# Side-chain substitutions in a nanobody directed at Q9XHZ8

A surface rich in serine, threonine, lysine and histidine poses an awkward chemical problem: its polar groups are already well served by water, and a binder must replace those interactions while finding enough nonpolar area to bury. The largely helical site studied here, on the protein with UniProt accession Q9XHZ8, was such a surface. All structures and binding effects were predicted by computation, and none was measured experimentally.

Target sequence: MGDTKVETISRLAQWRIENFGPCSFKKSDPFKVGIWNWHLSIERNRYLSVRLFPELSRVSKEQPPVAKFVLRVSNVGPNRRFYISPVYEKLLRTTDDCVWHVDSSFHGRFTIDVEFLDLKICPVNGGEASPVWPTDATMQSISTQTTLKCLSRMLEESILTDVIIHTADGTLSAHKAILSASSTVFKSMFHHDLMEKESSTIHIDDMSRESCMALLSYLYGNITQEEFWKHRLALLGAANKYDITDLKAACEESLMEDINSSNVLERLQEAWLYQLEKLKKGCLMYLFDFGKIYDVREEISSFFRQADRELMLEMFQEVLSVWKPV

Starting nanobody: EVQLLESGGGEVQPGGSLRLSCAASGFTFSSYAISWYRQAPGKQREWVSTITSGGSTNYAESVKGRFTISRDNAKNTLYLQMSSLRAEDTAVYYCAAVGFTGSTEFDYWGQGTLVTVKP

A model of the two together, with the target as the first chain:
Amino acid sequence: MGDTKVETISRLAQWRIENFGPCSFKKSDPFKVGIWNWHLSIERNRYLSVRLFPELSRVSKEQPPVAKFVLRVSNVGPNRRFYISPVYEKLLRTTDDCVWHVDSSFHGRFTIDVEFLDLKICPVNGGEASPVWPTDATMQSISTQTTLKCLSRMLEESILTDVIIHTADGTLSAHKAILSASSTVFKSMFHHDLMEKESSTIHIDDMSRESCMALLSYLYGNITQEEFWKHRLALLGAANKYDITDLKAACEESLMEDINSSNVLERLQEAWLYQLEKLKKGCLMYLFDFGKIYDVREEISSFFRQADRELMLEMFQEVLSVWKPV
Amino acid sequence: EVQLLESGGGEVQPGGSLRLSCAASGFTFSSYAISWYRQAPGKQREWVSTITSGGSTNYAESVKGRFTISRDNAKNTLYLQMSSLRAEDTAVYYCAAVGFTGSTEFDYWGQGTLVTVKP
Repeated sequence: MGDTKVETISRLAQWRIENFGPCSFKKSDPFKVGIWNWHLSIERNRYLSVRLFPELSRVSKEQPPVAKFVLRVSNVGPNRRFYISPVYEKLLRTTDDCVWHVDSSFHGRFTIDVEFLDLKICPVNGGEASPVWPTDATMQSISTQTTLKCLSRMLEESILTDVIIHTADGTLSAHKAILSASSTVFKSMFHHDLMEKESSTIHIDDMSRESCMALLSYLYGNITQEEFWKHRLALLGAANKYDITDLKAACEESLMEDINSSNVLERLQEAWLYQLEKLKKGCLMYLFDFGKIYDVREEISSFFRQADRELMLEMFQEVLSVWKPV
Repeated sequence: EVQLLESGGGEVQPGGSLRLSCAASGFTFSSYAISWYRQAPGKQREWVSTITSGGSTNYAESVKGRFTISRDNAKNTLYLQMSSLRAEDTAVYYCAAVGFTGSTEFDYWGQGTLVTVKP
């Protein structure tokens, strides 16, 4: 059975479970993080119970771990479900010290992740716990956090801004250097202007002020997940227009996560427009899974009237590949 | 050797049209955003238009709706279709290839082609 091995990279451990259906219990092979060997185990009942514990040994008895960590469970497949535990901070001596109940039933193939946020050695005789990883932040980490705070202040307080952006419903102030460093389009626009101290004006008439602020928040390194989620479609359009490839890819991945019957046709059009192969594939797989295309039957005629002929051909070819004889 | 060679310039009446071309060689044309710039006599060089490697287009406000940028990656050629030309469009037009290679300047520039719109 090749599905008991846990792969580790730095502070992340991942257990890929290939077949959890004919049994109600599995335990992983040991994996090393810090000075301990660890196990993950799963138990199926009304819900999935996930346990994290150190392998019983002289080391774990004399120097038990105090761990701060997060557990995650996700299935594999087109209808991906993803569950995250609270952040735990626990002294882990026995199998019962960490039990996480996932309010869902998982079968077959799924993945369990452990992310160790902090890990300490706790001596049994009452001494002070010592960190497994250096708690001294590297100078690089301090420098990075300081820089992000500076960039956030530059945007929020408009410190020495040199460009005014006119959006569809308002204006924003920004820095040519930041825009130019993040986009070949802005670099081209401002090449001559960067050699002068005069303020410039640009027009981004296809974005609202709020969505353009989300774009700026991304470029200055302070966009929140909530802000990103709210403006994903506008950010996708801007990332394509201004050649911001990492943002374009992030938007595509995010839009794949919540494909449903109310948005699938719109997203298929967007994927065609922006040449997003992963999103296009995801939308097509959704539509041809267990009659889901029936759920959009009212909208499909309008969609076909607007769709590019090549997209319609590709959809038809996908139908033929799904329905071929066994 | 990298080369960008502009052509298609000439004299035209107000309201007329011209199509500029920029032939590229010596680099992977399809990987670069390519731009048109122009410089009128006695004035600073100004950005006109950019087309990204993915085909997205952007225009200066002064030419939006009148100029169309395009590229043919099979021929390594950049185009600028200019219509409704005005006297203020008189300038030497340059093409330039732009990338993120650690430089603060554009990587490659052409020699320019003159467009004159007679008053």

Numbering ran sequentially along each chain rather than by an antibody scheme; every residue cited from 180 upward belongs to the target, and all others to the binder. Initially, binder S35 and Y37 hydrogen-bonded to target S188, CDR2 reached toward N240, K241 and D243, and CDR3 gathered around K187. Each candidate was made from, and compared with, the best design so far, called the reference.

## Candidate 1: S53R and V98F

In the starting design, S53 in CDR2 had no lasting target contact, while V98 in CDR3 rested against K187. Substituting both left predicted binding about the same, and the reference stood. R53 formed a salt bridge with D243, but F98 only grazed T184, K187 and S188, so a gain in charge pairing may have been offset by looser packing.

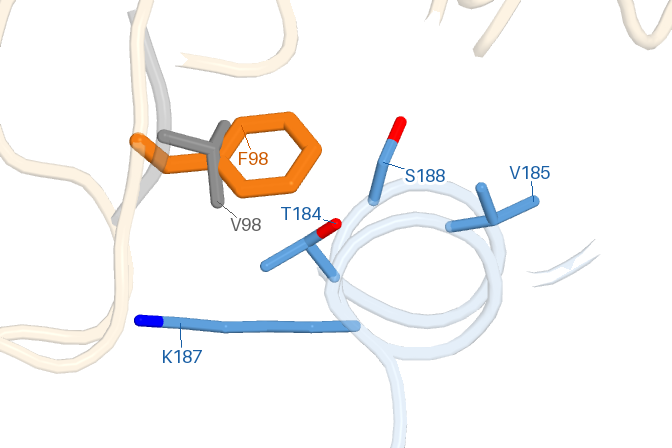
V98F beside target T184, V185, K187 and S188, with the old side chain gray, the new one orange and target residues blue. Dashes in these pictures mark polar contacts in a single prediction; a bond that most other predictions lack is treated as absent in the text.

## Candidate 2: G54T, K64Q and V98I

Of these three positions, only V98 touched the target, at K187. The combination was expected neither to help nor to hurt, and was set aside. T54 hydrogen-bonded to N240 and met Q275, I98 spanned K187 and H191, and framework Q64 found no partner. However, S56 and N58 lost hydrogen bonds to the target backbone, perhaps cancelling those additions.

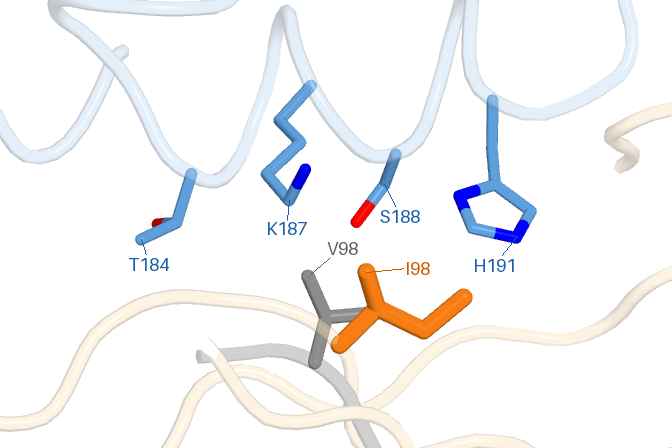
V98I with target T184, K187, S188 and H191.

## Candidate 3: A33I and S53R

A33 in CDR1, which brushed T184, became isoleucine, and the unengaged S53 became arginine. This candidate was a poorer predicted binder and was discarded. It could not be placed reliably on the target, so no contacts explained the loss. Since R53 had been tolerated earlier, crowding by isoleucine was the likelier cause.

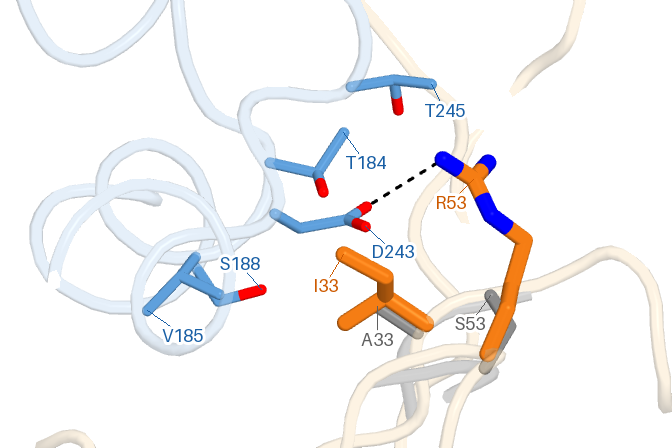
A33I and S53R with target T184, V185, S188, D243 and T245.

## Candidate 4: A33V, S53R and G54T

Here valine replaced the alanine bordering T184, alongside substitutions at two CDR2 positions that lacked steady contacts. No appreciable change in binding was expected, and the starting design remained the reference. V33 lay against T184 and D243, R53 paired with D243, and T54 engaged N240 and Q275. Contacts lost by T52, S56 and F106 suggested that the interface had traded some interactions for others.

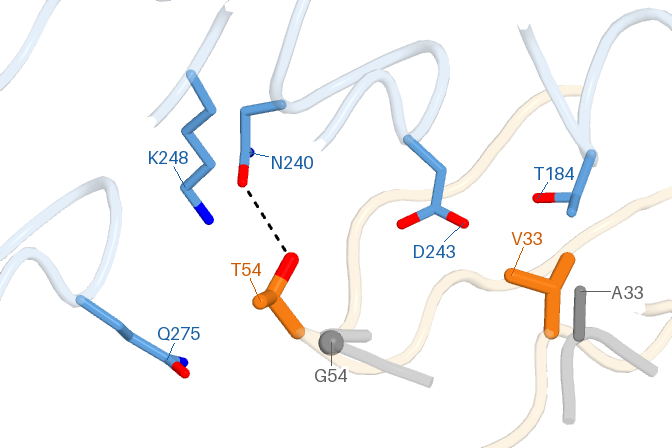
G54T and A33V with target T184, N240, D243, K248 and Q275.

## Candidate 5: S53R, G54T, F100W and T101S

The same CDR2 pair was combined with two CDR3 substitutions. F100 had covered A181, S183, T184 and K187, whereas S53, G54 and T101 had no regular partners. The result was expected to be a stronger binder, and all four substitutions entered the reference.

R53 made its salt bridge with D243 and a hydrogen bond to T245, while T54 bonded to N240 and touched Q275. W100 lay across S183, T184 and K187, S101 stayed free, and framework Y37 and W109 gained contact with H191. The broad indole may have complemented the polar CDR2 contacts, but no single substitution could be credited.

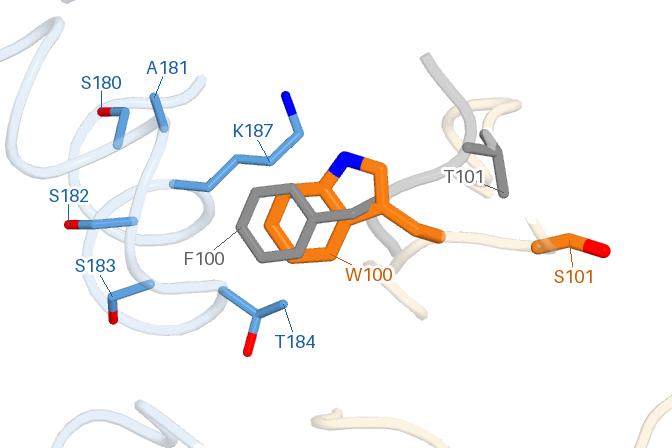
F100W and T101S with target S180 to T184 and K187.

## Candidate 6: V98I

V98, still against K187, was lengthened by one carbon. Predicted binding was essentially unaltered, so valine stayed. I98 reached H191 as well as K187, but Y37 and W109 lost contact with that histidine, suggesting that packing had merely been redistributed.

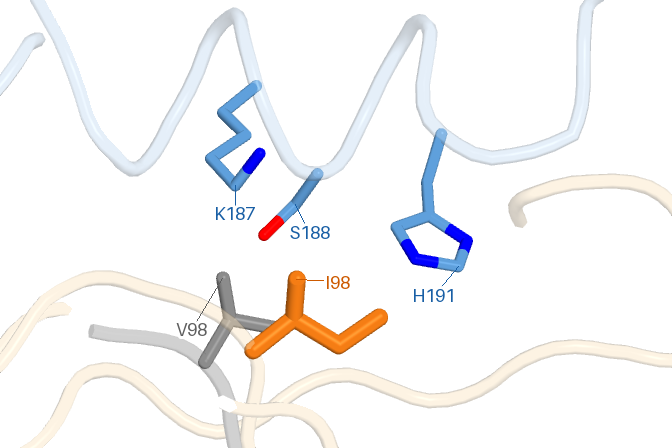
V98I with target K187, S188 and H191.

## Candidate 7: A33V and F106Y

In this reference, A33 skimmed T184 and F106 in CDR3 no longer held a steady contact. The double substitution gave a comparable predicted binder and was not retained. V33 met D243 and framework R45 and E46 made backbone hydrogen bonds to H192, while Y106 stayed unengaged. The contacts did not explain why these additions brought no benefit.

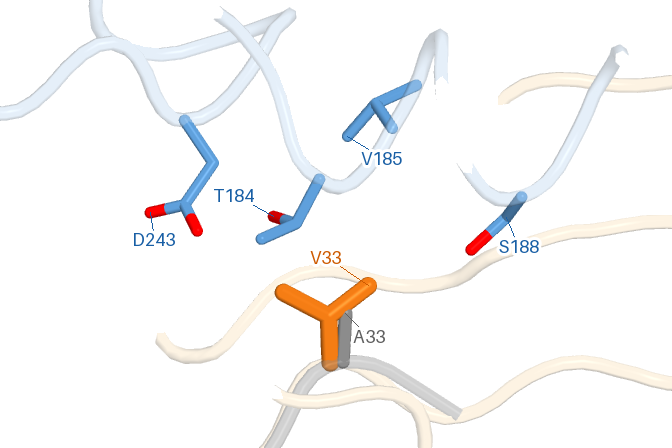
A33V with target T184, V185, S188 and D243.

## Candidate 8: T50Y

T50 in CDR2 lay at the edge of contact with V185 and S188. With tyrosine there, the nanobody was expected to be a much weaker binder, and threonine was kept. No dependable arrangement of the complex emerged. Plausibly, the aromatic ring was too large for the space facing the target helix.

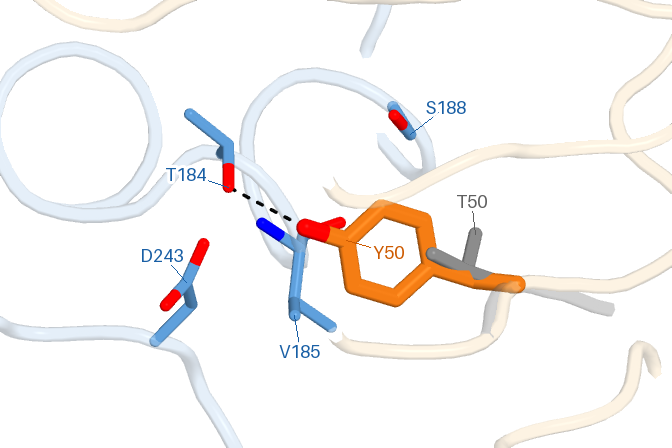
T50Y with target T184, V185, S188 and D243.

## Candidate 9: A33V

The alanine lightly touching T184 was now replaced by valine alone. This was expected to help, and the candidate became the reference. V33 fitted against T184 and D243, and N58 gained contact with M189. Two added methyl groups probably filled a small gap, although the benefit had not shown alongside other substitutions in candidates 4 and 7.

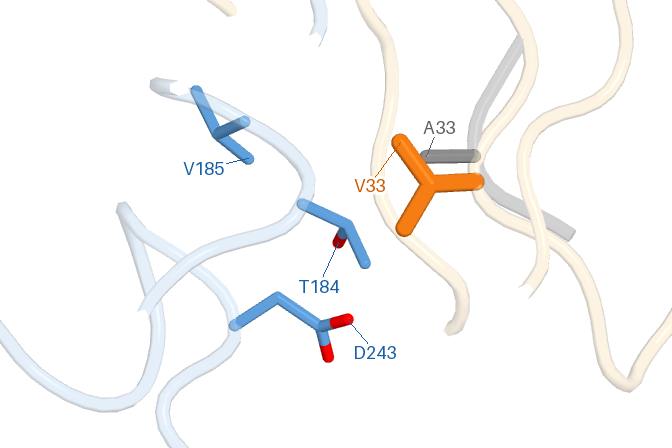
A33V with target T184, V185 and D243.

## Candidate 10: V98I and S103G

V98 leaned on K187, while its CDR3 neighbor S103 by now had no persistent partner. Changing both made little predicted difference, and neither was carried forward. I98 again added H191, and G103 made no steady contact. Framework gains, including a salt bridge from K64 to target D205, were possibly balanced by Y37 losing H192 and W100 losing S182.

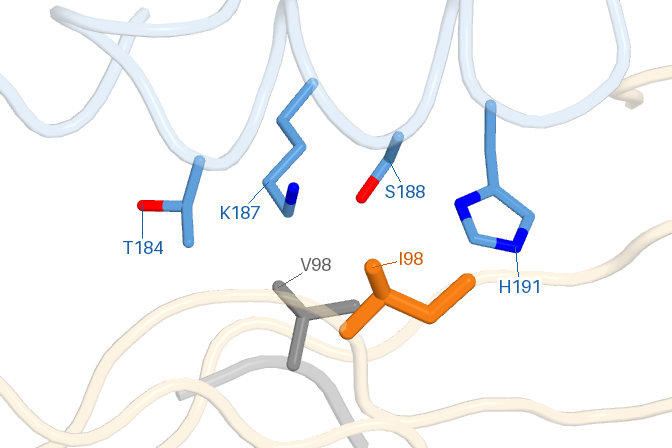
V98I with target T184, K187, S188 and H191.

## Candidate 11: T104Y

Tyrosine replaced T104, a CDR3 residue without sustained target contact. Expected binding stayed level with the reference, which was kept. Y104 scarcely reached K187, and W100 lost A181 and S182, so the added ring apparently buried little useful surface.

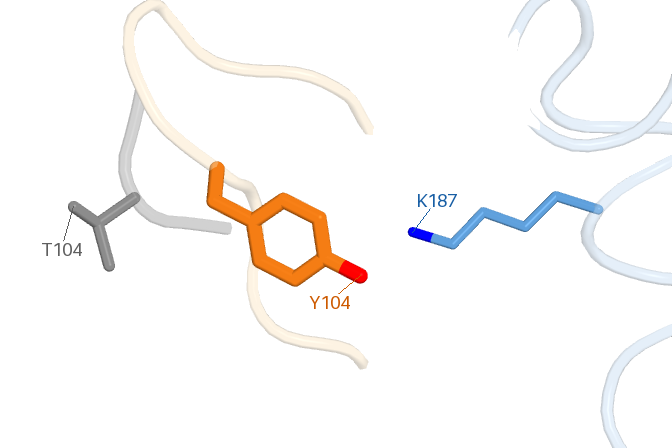
T104Y with target K187.

## Candidate 12: E61A, V98I and F106Y

Framework E61 had touched H203, V98 had touched K187, and F106 had been unengaged. Together the substitutions produced a better predicted binder, which became the reference. I98 spanned K187 and H191, while A61 and Y106 made no steady contacts.

Only E61A had not already appeared in a neutral candidate. Because E61 lay near target D205 in the starting design, relief of charge repulsion was one possible reason. That proximity had also disappeared in candidate 7 without benefit, however, and the three contributions could not be separated.

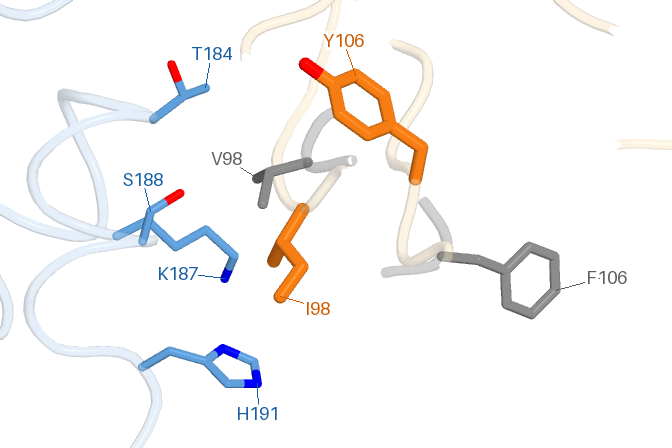
V98I and F106Y with target T184, K187, S188 and H191.

## Candidate 13: V33I

V33, seated against D243, was enlarged to isoleucine. This was expected to hurt severely, and valine was retained. I33 contacted T184 and V185 instead of D243. New hydrogen bonds formed elsewhere, but T50 lost V185, Y37 lost H192, and S56 lost its bond to N240. As candidate 3 had hinted, one extra carbon seemed enough to overfill the space and shift the interface.

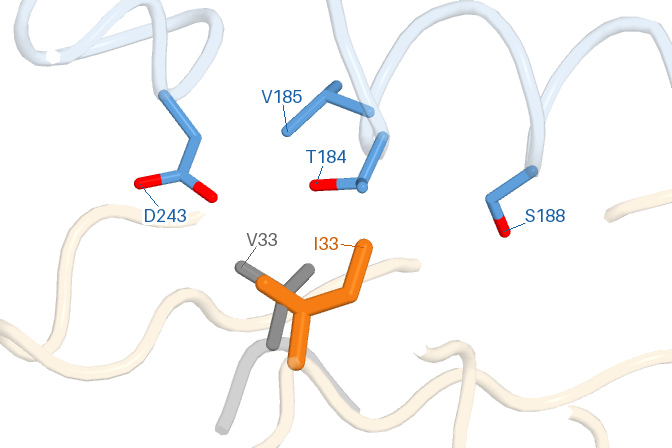
V33I with target T184, V185, S188 and D243.

## Candidate 14: T54H, N58V and W100Y

T54 had engaged N240 and Q275, N58 had touched V185, and W100 had covered A181 to T184 and K187. The triple substitution was a far poorer predicted binder and was dropped. H54 lacked the N240 hydrogen bond and merely brushed K248 and Q275, while Y100 kept only T184. These losses probably outweighed the wider packing of V58 on V185, M189 and K241 and new hydrogen bonds from S101, though none of the substitutions was isolated.

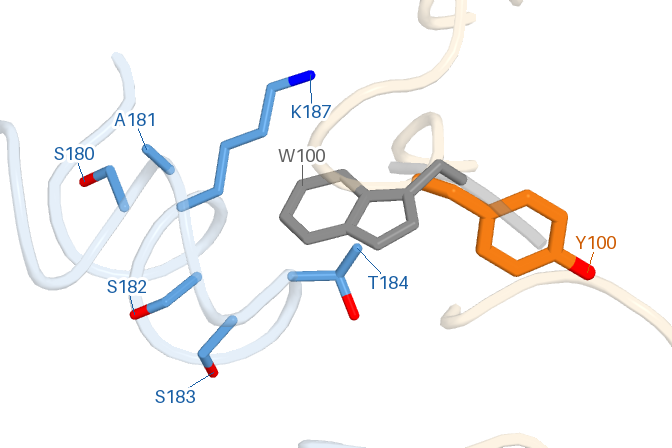
W100Y with target S180 to T184 and K187.

## The resulting design and the target's preferences

Candidate 12 was the best overall, carrying A33V, S53R, G54T, E61A, V98I, F100W, T101S and F106Y. It was expected to be a far stronger binder than the starting nanobody, with an interface modelled at moderate confidence.

Final sequence: EVQLLESGGGEVQPGGSLRLSCAASGFTFSSYVISWYRQAPGKQREWVSTITRTGSTNYAASVKGRFTISRDNAKNTLYLQMSSLRAEDTAVYYCAAIGWSGSTEYDYWGQGTLVTVKP

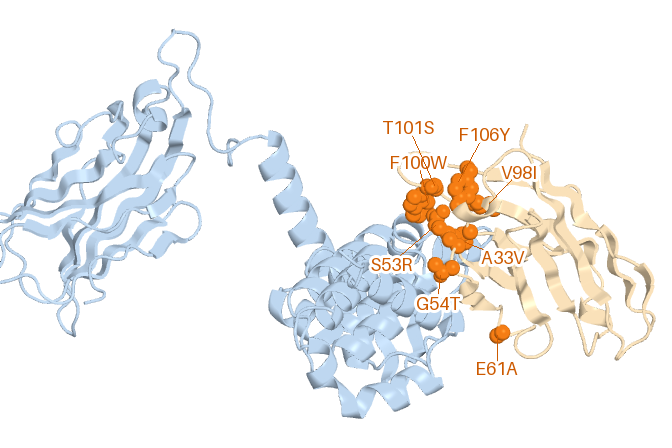
The whole final complex, with the target pale blue, the binder pale orange and side chains that differ from the start as orange spheres.

The predictions favored a binder that kept the S35 and Y37 hydrogen bonds to target S188, with framework aromatics Y37, W47 and W109 covering S188, M189, H191 and H192. In CDR2, the preferred combination offered arginine at 53 to D243 and small hydroxyl residues at 54 and 56 to N240. In CDR3, it placed tryptophan at 100 across A181 to T184 and a branched aliphatic residue at 98 against K187. The substitutions among these, like alanine at 61, were favored only as parts of groups.

The clearest single preferences concerned size near target T184 and V185: valine suited position 33, and threonine was far preferable to tyrosine at 50. The predictions argued against isoleucine at 33 and against replacing T54, N58 and W100 together, and gave no reason to add aromatic rings at 98 or 104.